# Editing a nanobody against a bacterial helix-turn-helix protein

The target is a bacterial helix-turn-helix protein: MTSIKELTNFDMAEQLRTDEDIAAYLSIVLEDGDTDELIHALGHIAKARGMTQIAKDSGLGRESLYKALRSGSRPQFDTIVKVLKSLNFDLKAVIHTQK

The starting binder is a nanobody, numbered sequentially along its chain: QVQLQESGGGLVQAGGSLRLSCAASGNISRIRRSGWYRQAPGKEREFVASIFKNGYTRYADSVKGRFTISRDNAKNTVYLQMNSLKPEDTAVYYCAVYKWDRGPGGRFDDYWGQGTQVTVSS

Co-folded model of the target and the binder:
């Protein structure tokens, strides 16, 4: 029986190769996740795109971006908006229809 | 803490079909993405197909049009329908899930099944 650890080199970048992949993943996290999941998800997405490029596009320093997207961080909402815009995503409000 | 059990592998002639199943048990909440991967002897593991919780699917180019991934949420099971099988589809097929584990700090985790052999004879 193959252990889970034997296959743990799961690469999130292999999952998020296209903008459509990223949109699908982010939509799931935004709909169903908590704040900590959102920050972890943005970290994974930024890694898939390249942290240096996201830092350039968002106007953040690379170390600032890394700290903002680290587990347990509490970045300002302005930072989250900048990261999302650098990934070519918008936020919009929708009426919650699942209770 | 997720256990994955693959089934449905076996020996089949070229042109035939198989349906693989991956049943998940344990702490299955917040599974975000499920997928199938395969590894032939002497080759690196390769992506086959994935399905996200919201229904978005993606396929490797080599299997598009022949393989279909689907899920049954009531059974916590993901399927891979493999049609028009070719000898080059011969491999061990692994299912894997990617989930968010809540708790202090929270983290993403991946879980893998033990694999099921698919052999396609010419």
């Amino acid at each position: 029986m193959t252990s889970i650890k034997e296959l743990t080199n799961f690469d999130m970048a292999e999952q998020l190769r296209t903008d459509e992949d990223i949109a699908a993943y982010l939509s799931i996290v935004l709909e169903d996740g908590d704040t900590d999941e959102l920050i972890h998800a943005l970290g994974h997405i930024a890694k898939a795109r390249g942290m240096t490029q996201i830092a350039k596009d968002s106007g953040l320093g690379r170390e600032s971006l890394y700290k903002a997207l680290r587990s347990g961080s509490r970045p300002q909402f302005d930072t989250i908006v900048k990261v999302l815009k650098s990934l070519n995503f918008d936020l919009k409000a929708v009426i919650h229809t699942q209770k | 803490q997720v256990q994955l059990q693959e089934s449905g592998g076996g020996l089949v002639q070229a042109g035939g079909s198989l349906r693989l199943s991956c049943a998940a048990s344990g702490n299955i909440s917040r599974i975000r993405r499920s997928g199938w991967y395969r590894q032939a002897p002497g080759k690196e593991r390769e992506f086959v197909a994935s399905i996200f919780k919201n229904g978005y699917t993606r396929y490797a180019d080599s299997v598009k049009g022949r393989f279909t991934i689907s899920r049954d949420n009531a059974k916590n099971t993901v399927y891979l329908q493999m049609n028009s099988l070719k000898p080059e589809d011969t491999a061990v097929y692994y299912c894997a899930v990617y989930k968010w584990d809540r708790g202090p700090g929270g983290r993403f985790d991946d879980y893998w099944g033990q694999g099921t052999q698919v052999t396609v004879s010419s």

All structures and outcomes here come from computed predictions of the interface, not from measurements.

Round 1. According to the prediction, the R32Y/Y56F variant binds the target far worse than the starting design, which is kept. Binder Arg32, in CDR1, originally lies against target Tyr25 and Ile28 and forms salt bridges with Asp32 and Glu37. Binder Tyr56, in CDR2, rests on target Glu20, Asp21 and Ala24 and hydrogen-bonds to Asp21. The edits remove a positive charge and a hydroxyl that face acidic residues. Either loss could matter, but the variant cannot be placed reliably on the target.

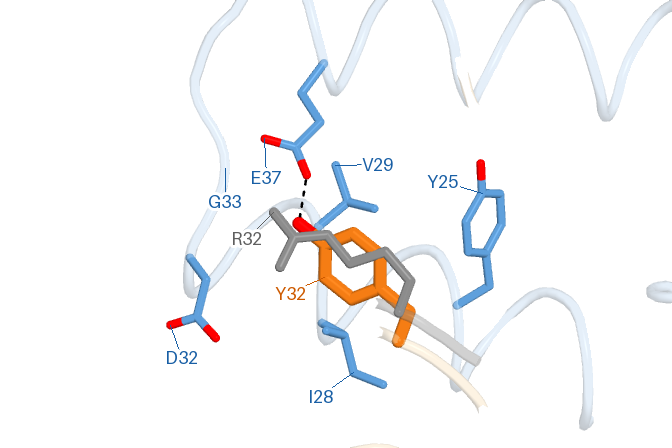
R32Y is shown near target Tyr25, Ile28, Asp32 and Glu37, with the old side chain gray, the new one orange and target residues blue. These views use one predicted model apiece and draw its polar contacts as dashes; the description keeps to bonds found in a majority of the models.

Round 2. The R30P/R32H variant is predicted to bind worse and is dropped. Binder Arg30 has no stable contact to lose, although proline could restrict the shape of CDR1. Histidine at position 32 is shorter than arginine and mostly uncharged, so it probably cannot replace the salt bridges to target Asp32 and Glu37. No dependable bound structure is available to check this.

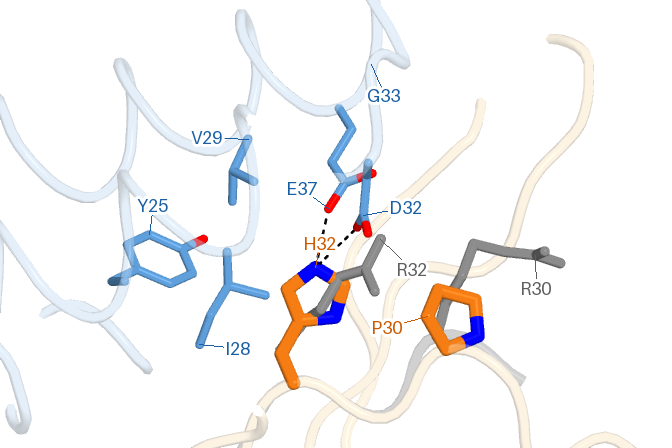
R32H and R30P are shown with target Tyr25, Ile28, Asp32 and Glu37.

Round 3. For predicted binding, K53H/Y111S is about neutral, and the starting design stays. In CDR2, binder Lys53 contacts target Ile28 and forms a salt bridge with Asp32, whereas histidine only grazes Ile28. Binder position 111, in CDR3, makes no lasting contact as either tyrosine or serine. The salt bridge from Lys53 therefore appears dispensable.

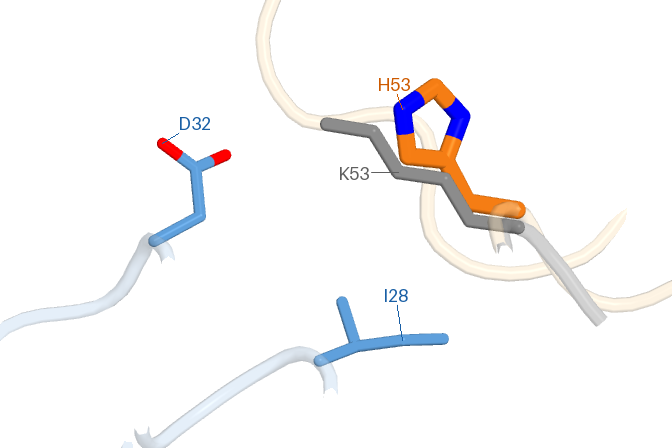
K53H is shown beside target Ile28 and Asp32.

Round 4. As modelled, R32S/Y111V is a loss for binding and is set aside. Binder Ser32 merely brushes target Tyr25 and Ile28 and forms no salt bridges, while Val111 stays out of contact. Elsewhere, binder Arg33 loses its hydrogen bond to target Gln15, and binder Arg45 meets target Leu7. Since position 111 tolerates serine, removing Arg32 is the likelier cause.

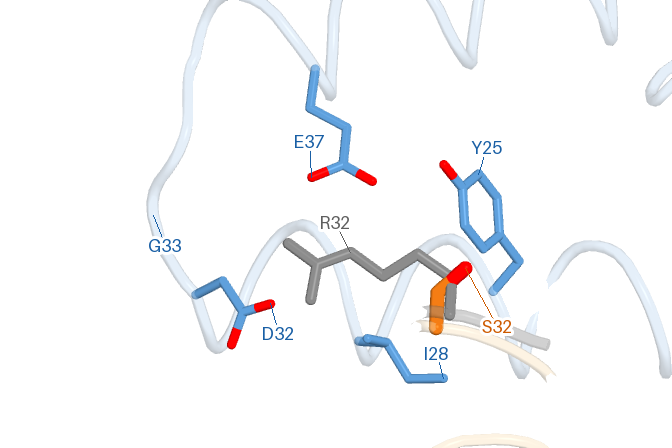
R32S is shown with target Tyr25, Ile28, Asp32 and Glu37.

Round 5. The prediction has the R32E/D110K variant binding far worse than the best design so far, still the starting sequence. Both edits reverse a charge. Glutamate at binder position 32 would face target Asp32 and Glu37, probably turning attraction into repulsion. Binder Asp110, in CDR3, originally touches target Phe10, and its replacement may add to the damage. The variant's placement is too uncertain to assign new contacts.

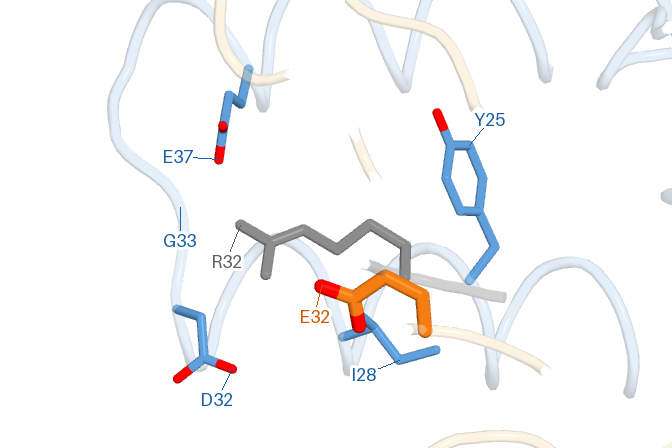
R32E is shown near target Tyr25, Ile28, Asp32 and Glu37.

Round 6. The Y56W/G105A variant is expected to bind about as well as the starting design and is not adopted. Binder Trp56 still lies against target Glu20 and Ala24 and still hydrogen-bonds to Asp21. Tryptophan, like tyrosine, combines an aromatic surface with a hydrogen-bond donor, which plausibly explains the even exchange. In CDR3, Ala105 gives up only a glancing contact with target Ser71.

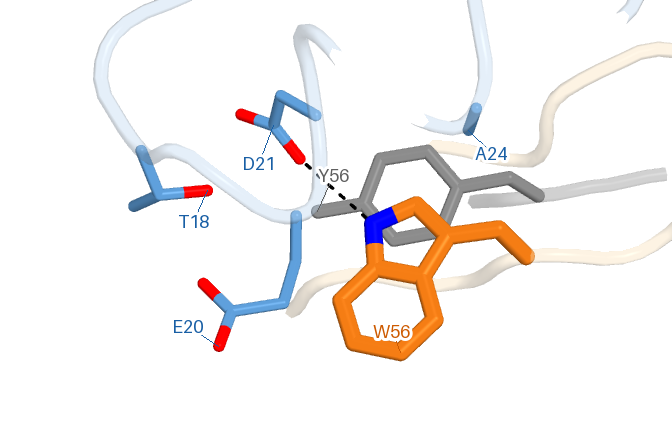
Y56W is shown with target Glu20, Asp21 and Ala24.

Round 7. For computed binding, D101E/F108Y is roughly neutral, so neither CDR3 edit is carried forward. Binder position 101 has no steady partner before or after. Binder Phe108 sits against target Glu37, His40, Ala41 and His44. Tyrosine leaves Ala41, reaches target Tyr25, and hydrogen-bonds to Tyr25 and Glu37. The new bonds bring no evident gain here, perhaps because polar groups must shed water to form them.

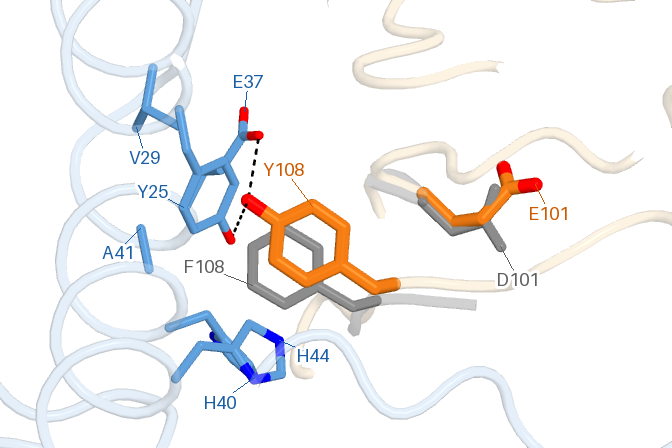
F108Y and D101E are shown with target Tyr25, Glu37, His40 and His44.

Round 8. Judged by the model, Y56N/D110G is a loss for binding and is discarded. Binder Asn56 retains contact with target Ala24 but not Glu20 or Asp21, and binder Gly110 no longer meets target Phe10. The salt bridge from binder Lys53 to target Asp32 also disappears. Both smaller residues cover less of the target, so either edit could be responsible.

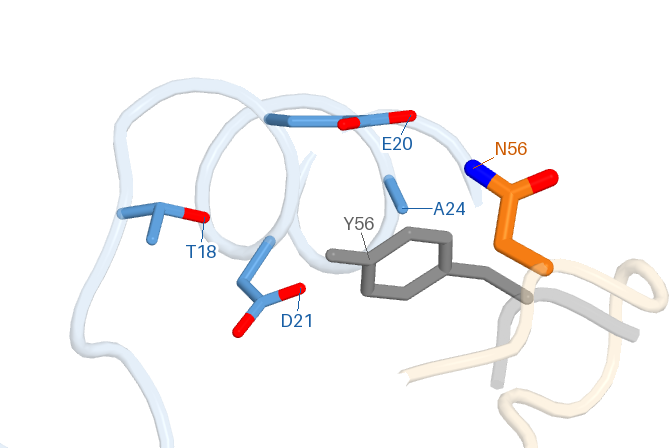
Y56N is shown beside target Glu20, Asp21 and Ala24.

Round 9. According to the prediction, the W100N/G106S variant binds worse than the best design so far, which stands. In CDR3, binder Trp100 spans target Asp36, Glu37 and His40, while asparagine contacts only Glu37, with a hydrogen bond. Binder Ser106 loses glycine's backbone hydrogen bond to target His40 and just skims Ser71. Binder Phe52 gains contact with target Met12, and binder Tyr98 bonds to target His40, without making up the difference. Losing the broad indole ring is a plausible cause, though it is not tested alone.

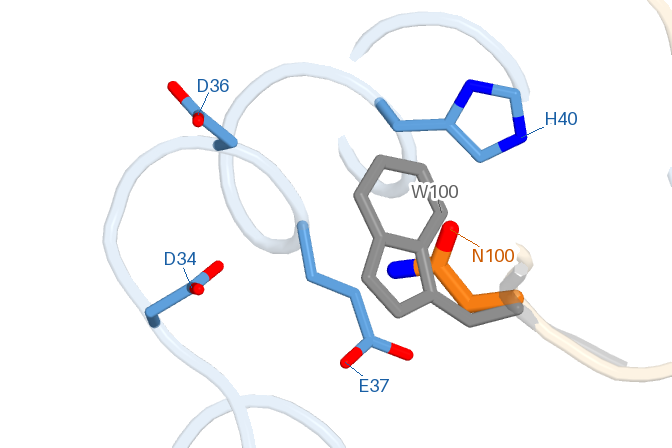
W100N is shown with target Asp34, Asp36, Glu37 and His40.

Round 10. The R32D/R58N variant is predicted to bind worse and is not kept. Binder Arg58, in CDR2, originally forms a salt bridge with target Asp21. Asparagine removes that charge, while aspartate at binder position 32 would put an acid near target Asp32 and Glu37. A poorer charge match is a reasonable inference, although the model settles on no trustworthy arrangement.

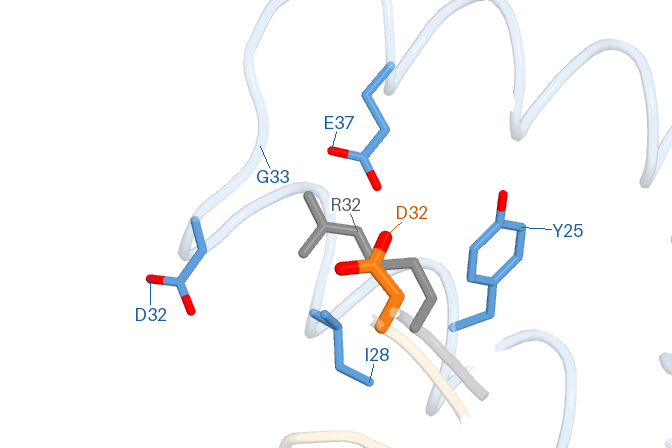
R32D is shown near target Tyr25, Ile28, Asp32 and Glu37.

Round 11. For modelled binding, Y56G/G105S is detrimental, and the starting design remains. Glycine removes the steady contacts of binder position 56, whereas Ser105 keeps the faint touch on target Ser71. New contacts from binder Arg45 to target Leu7 and from binder Asn54 to the backbone of target Ala24 do not compensate. The missing aromatic side chain is the likelier explanation.

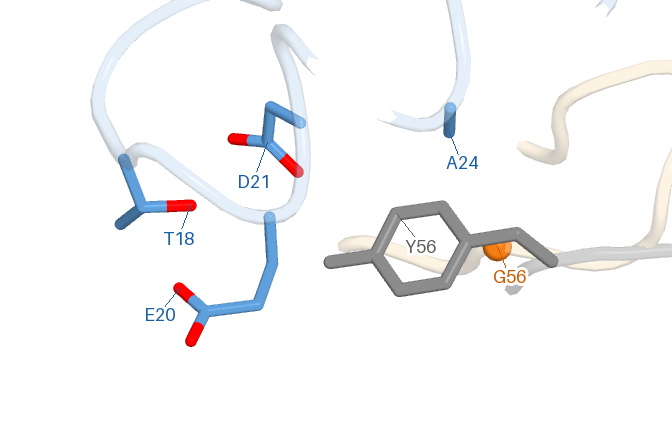
Y56G is shown with target Glu20, Asp21 and Ala24.

Round 12. As computed, R30S/Y111F makes little difference to binding and is left behind. Neither binder position holds a stable contact with the target before or after. Because Arg30 can be replaced, the loss in round 2 more likely reflects the new proline or the change at position 32 than a need for arginine at position 30.

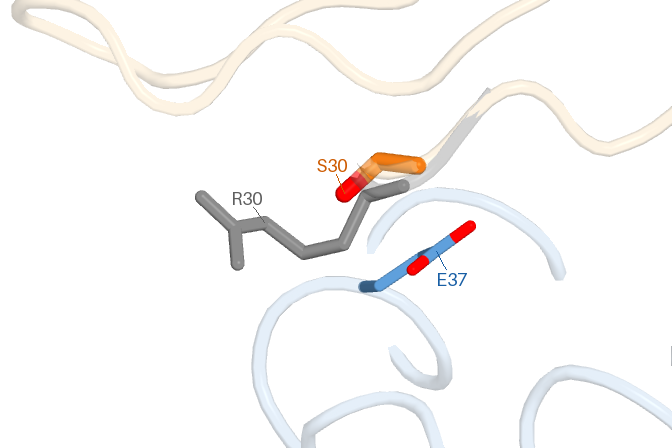
R30S is shown with target Glu37.

Round 13. By the prediction, the R33F/K53G variant binds much like the best design so far and does not replace it. In CDR1, binder Arg33 touches and hydrogen-bonds to target Gln15. Phenylalanine loses the bond but lies against target Phe10, Met12 and Gln15. Binder Gly53 gives up the salt bridge to target Asp32 and hardly reaches Ile28. Binder Arg45 and Asn54 gain contacts with target Thr8 and Ala24, respectively. Gains and losses may cancel, or each may be small.

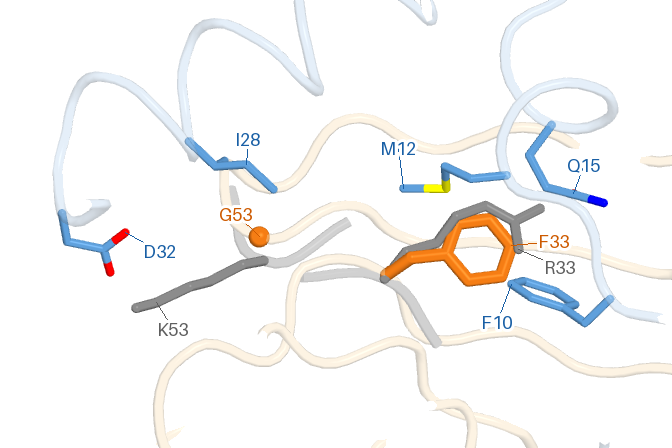
R33F and K53G are shown with target Phe10, Met12, Gln15, Ile28 and Asp32.

Round 14. The R33G/G106P variant is predicted to bind better and becomes the best design so far. Binder Gly33 loses contact with target Gln15, and binder Pro106 trades the backbone hydrogen bond to target His40 for contact with Asp36. Binder Asn54 and Tyr56 gain hydrogen bonds to the backbones of target Ala24 and Asp21, respectively. Proline may stiffen CDR3, and removing a bulky arginine may let CDR2 settle, but neither edit can be credited alone.

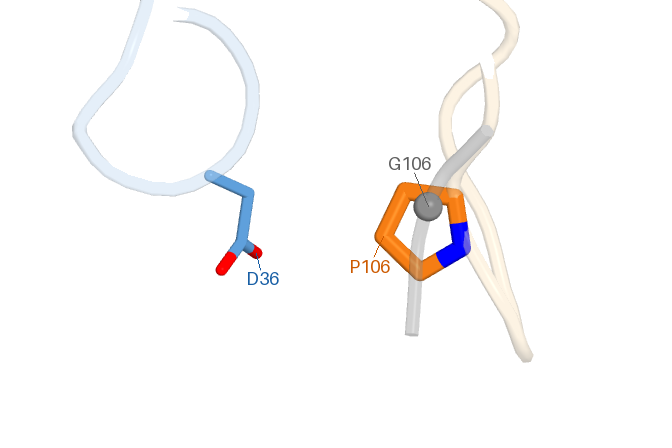
G106P is shown beside target Asp36.

Round 15. For predicted binding, Y56F/P106H is strongly detrimental, so the round 14 design is retained. The binder shifts on the target. Its Phe56 meets target Gln15 instead of Glu20, Asp21 and Ala24, while its His106 touches and hydrogen-bonds to target Asp36. Binder Arg32, Tyr37 and Phe52 lose contacts with target Tyr25, Gln15 and Leu16, respectively. New contacts, including a salt bridge from binder Arg58 to target Asp11, do not offset this. Both variants containing Y56F fare very poorly, suggesting that hydrogen bonding to target Asp21 helps position the binder, although each carries another edit.

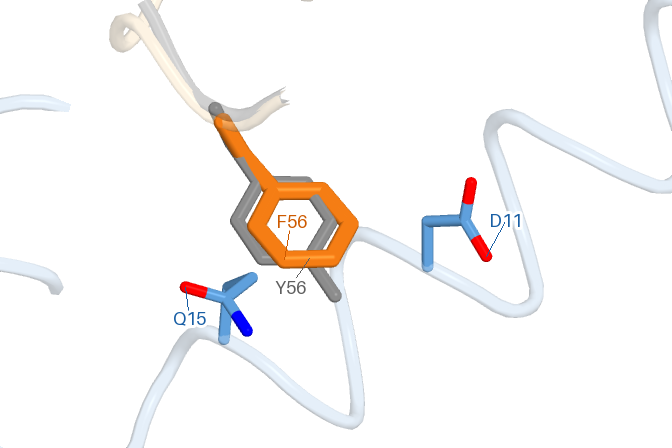
Y56F is shown near target Asp11 and Gln15, with the old binder laid onto the new pose.

Round 16. On the model's evidence, G33I/F108Y is a gain for binding, and both edits join Pro106 in the best design so far. Binder Ile33 contacts target Phe10, Gln15 and Tyr25, where glycine offers nothing. Binder Phe108, which in this background touches target Phe10, Met12, Tyr25 and His40, becomes a tyrosine that rests against and hydrogen-bonds to Tyr25 and Glu37. Since F108Y is part of a neutral pair in round 7, the gain may come from isoleucine's nonpolar packing, from tyrosine in its changed surroundings, or from both.

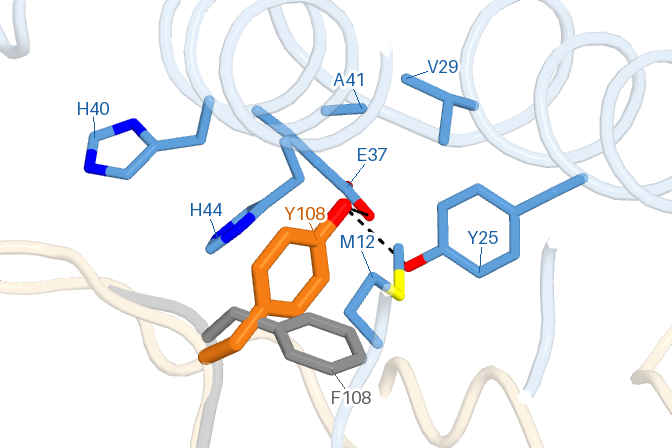
F108Y is shown with target Met12, Tyr25, Glu37 and His40.

Round 17. According to the prediction, the Y98L/G105N variant binds about as well as the best design so far, which is kept. In CDR3, binder Leu98 preserves tyrosine's contacts with target Phe10 and Met12, suggesting that a nonpolar side chain suffices there. Binder position 105 stays out of steady contact, and framework Trp112 adds a contact with target Asn9.

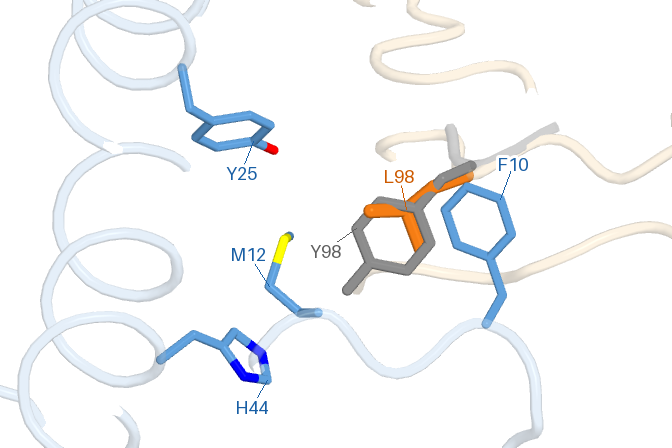
Y98L is shown with target Phe10, Met12, Tyr25 and His44.

The best design overall comes from round 16 and carries R33I/G106P/F108Y relative to the start: QVQLQESGGGLVQAGGSLRLSCAASGNISRIRISGWYRQAPGKEREFVASIFKNGYTRYADSVKGRFTISRDNAKNTVYLQMNSLKPEDTAVYYCAVYKWDRGPGPRYDDYWGQGTQVTVSS

It is predicted to bind far better than the starting design, with moderate confidence in the modelled interface.

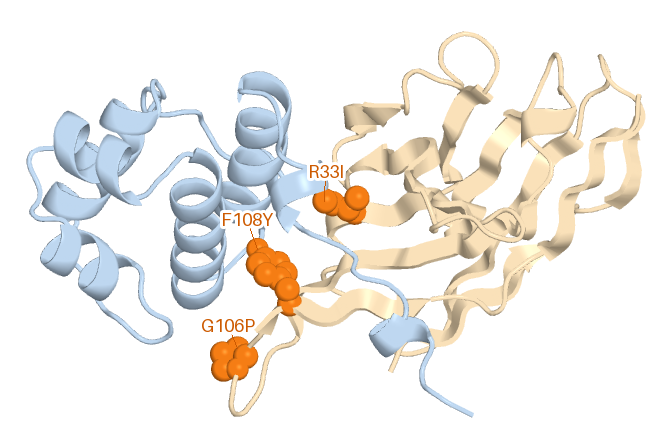
The final complex is shown with the target pale blue, the binder pale orange and the side chains that differ from the start as orange spheres.

The predictions favor a binder that meets this target's acidic residues with positive charges or hydrogen-bond donors while covering the nonpolar surface beside them. The clearest case is binder Arg32, whose long side chain lies along target Tyr25 and Ile28 and pairs with Asp32 and Glu37. Every variant replacing it fares worse, though always with a second edit. Binder position 56 favors an aromatic donor, tyrosine or tryptophan, facing target Asp21. Thinner evidence supports keeping the broad ring of binder Trp100 against target Asp36, Glu37 and His40, and the charge of binder Arg58 near target Asp21.

The favored combination adds binder Ile33 against target Phe10, Gln15 and Tyr25, binder Pro106 beside target Asp36, and binder Tyr108 bonded to target Tyr25 and Glu37. Binder Phe52 and Trp112 also cover nonpolar surface but are never edited. Position 98 accepts leucine as well as tyrosine, and positions 30, 53, 101, 105 and 111 each tolerate some change.

The predictions argue against neutral or acidic residues at binder position 32, small side chains or rings without a donor at 56, and probably a smaller residue at 100. They also caution against judging an edit by its hydrogen bonds alone, since variants here gain such bonds and still lose predicted affinity.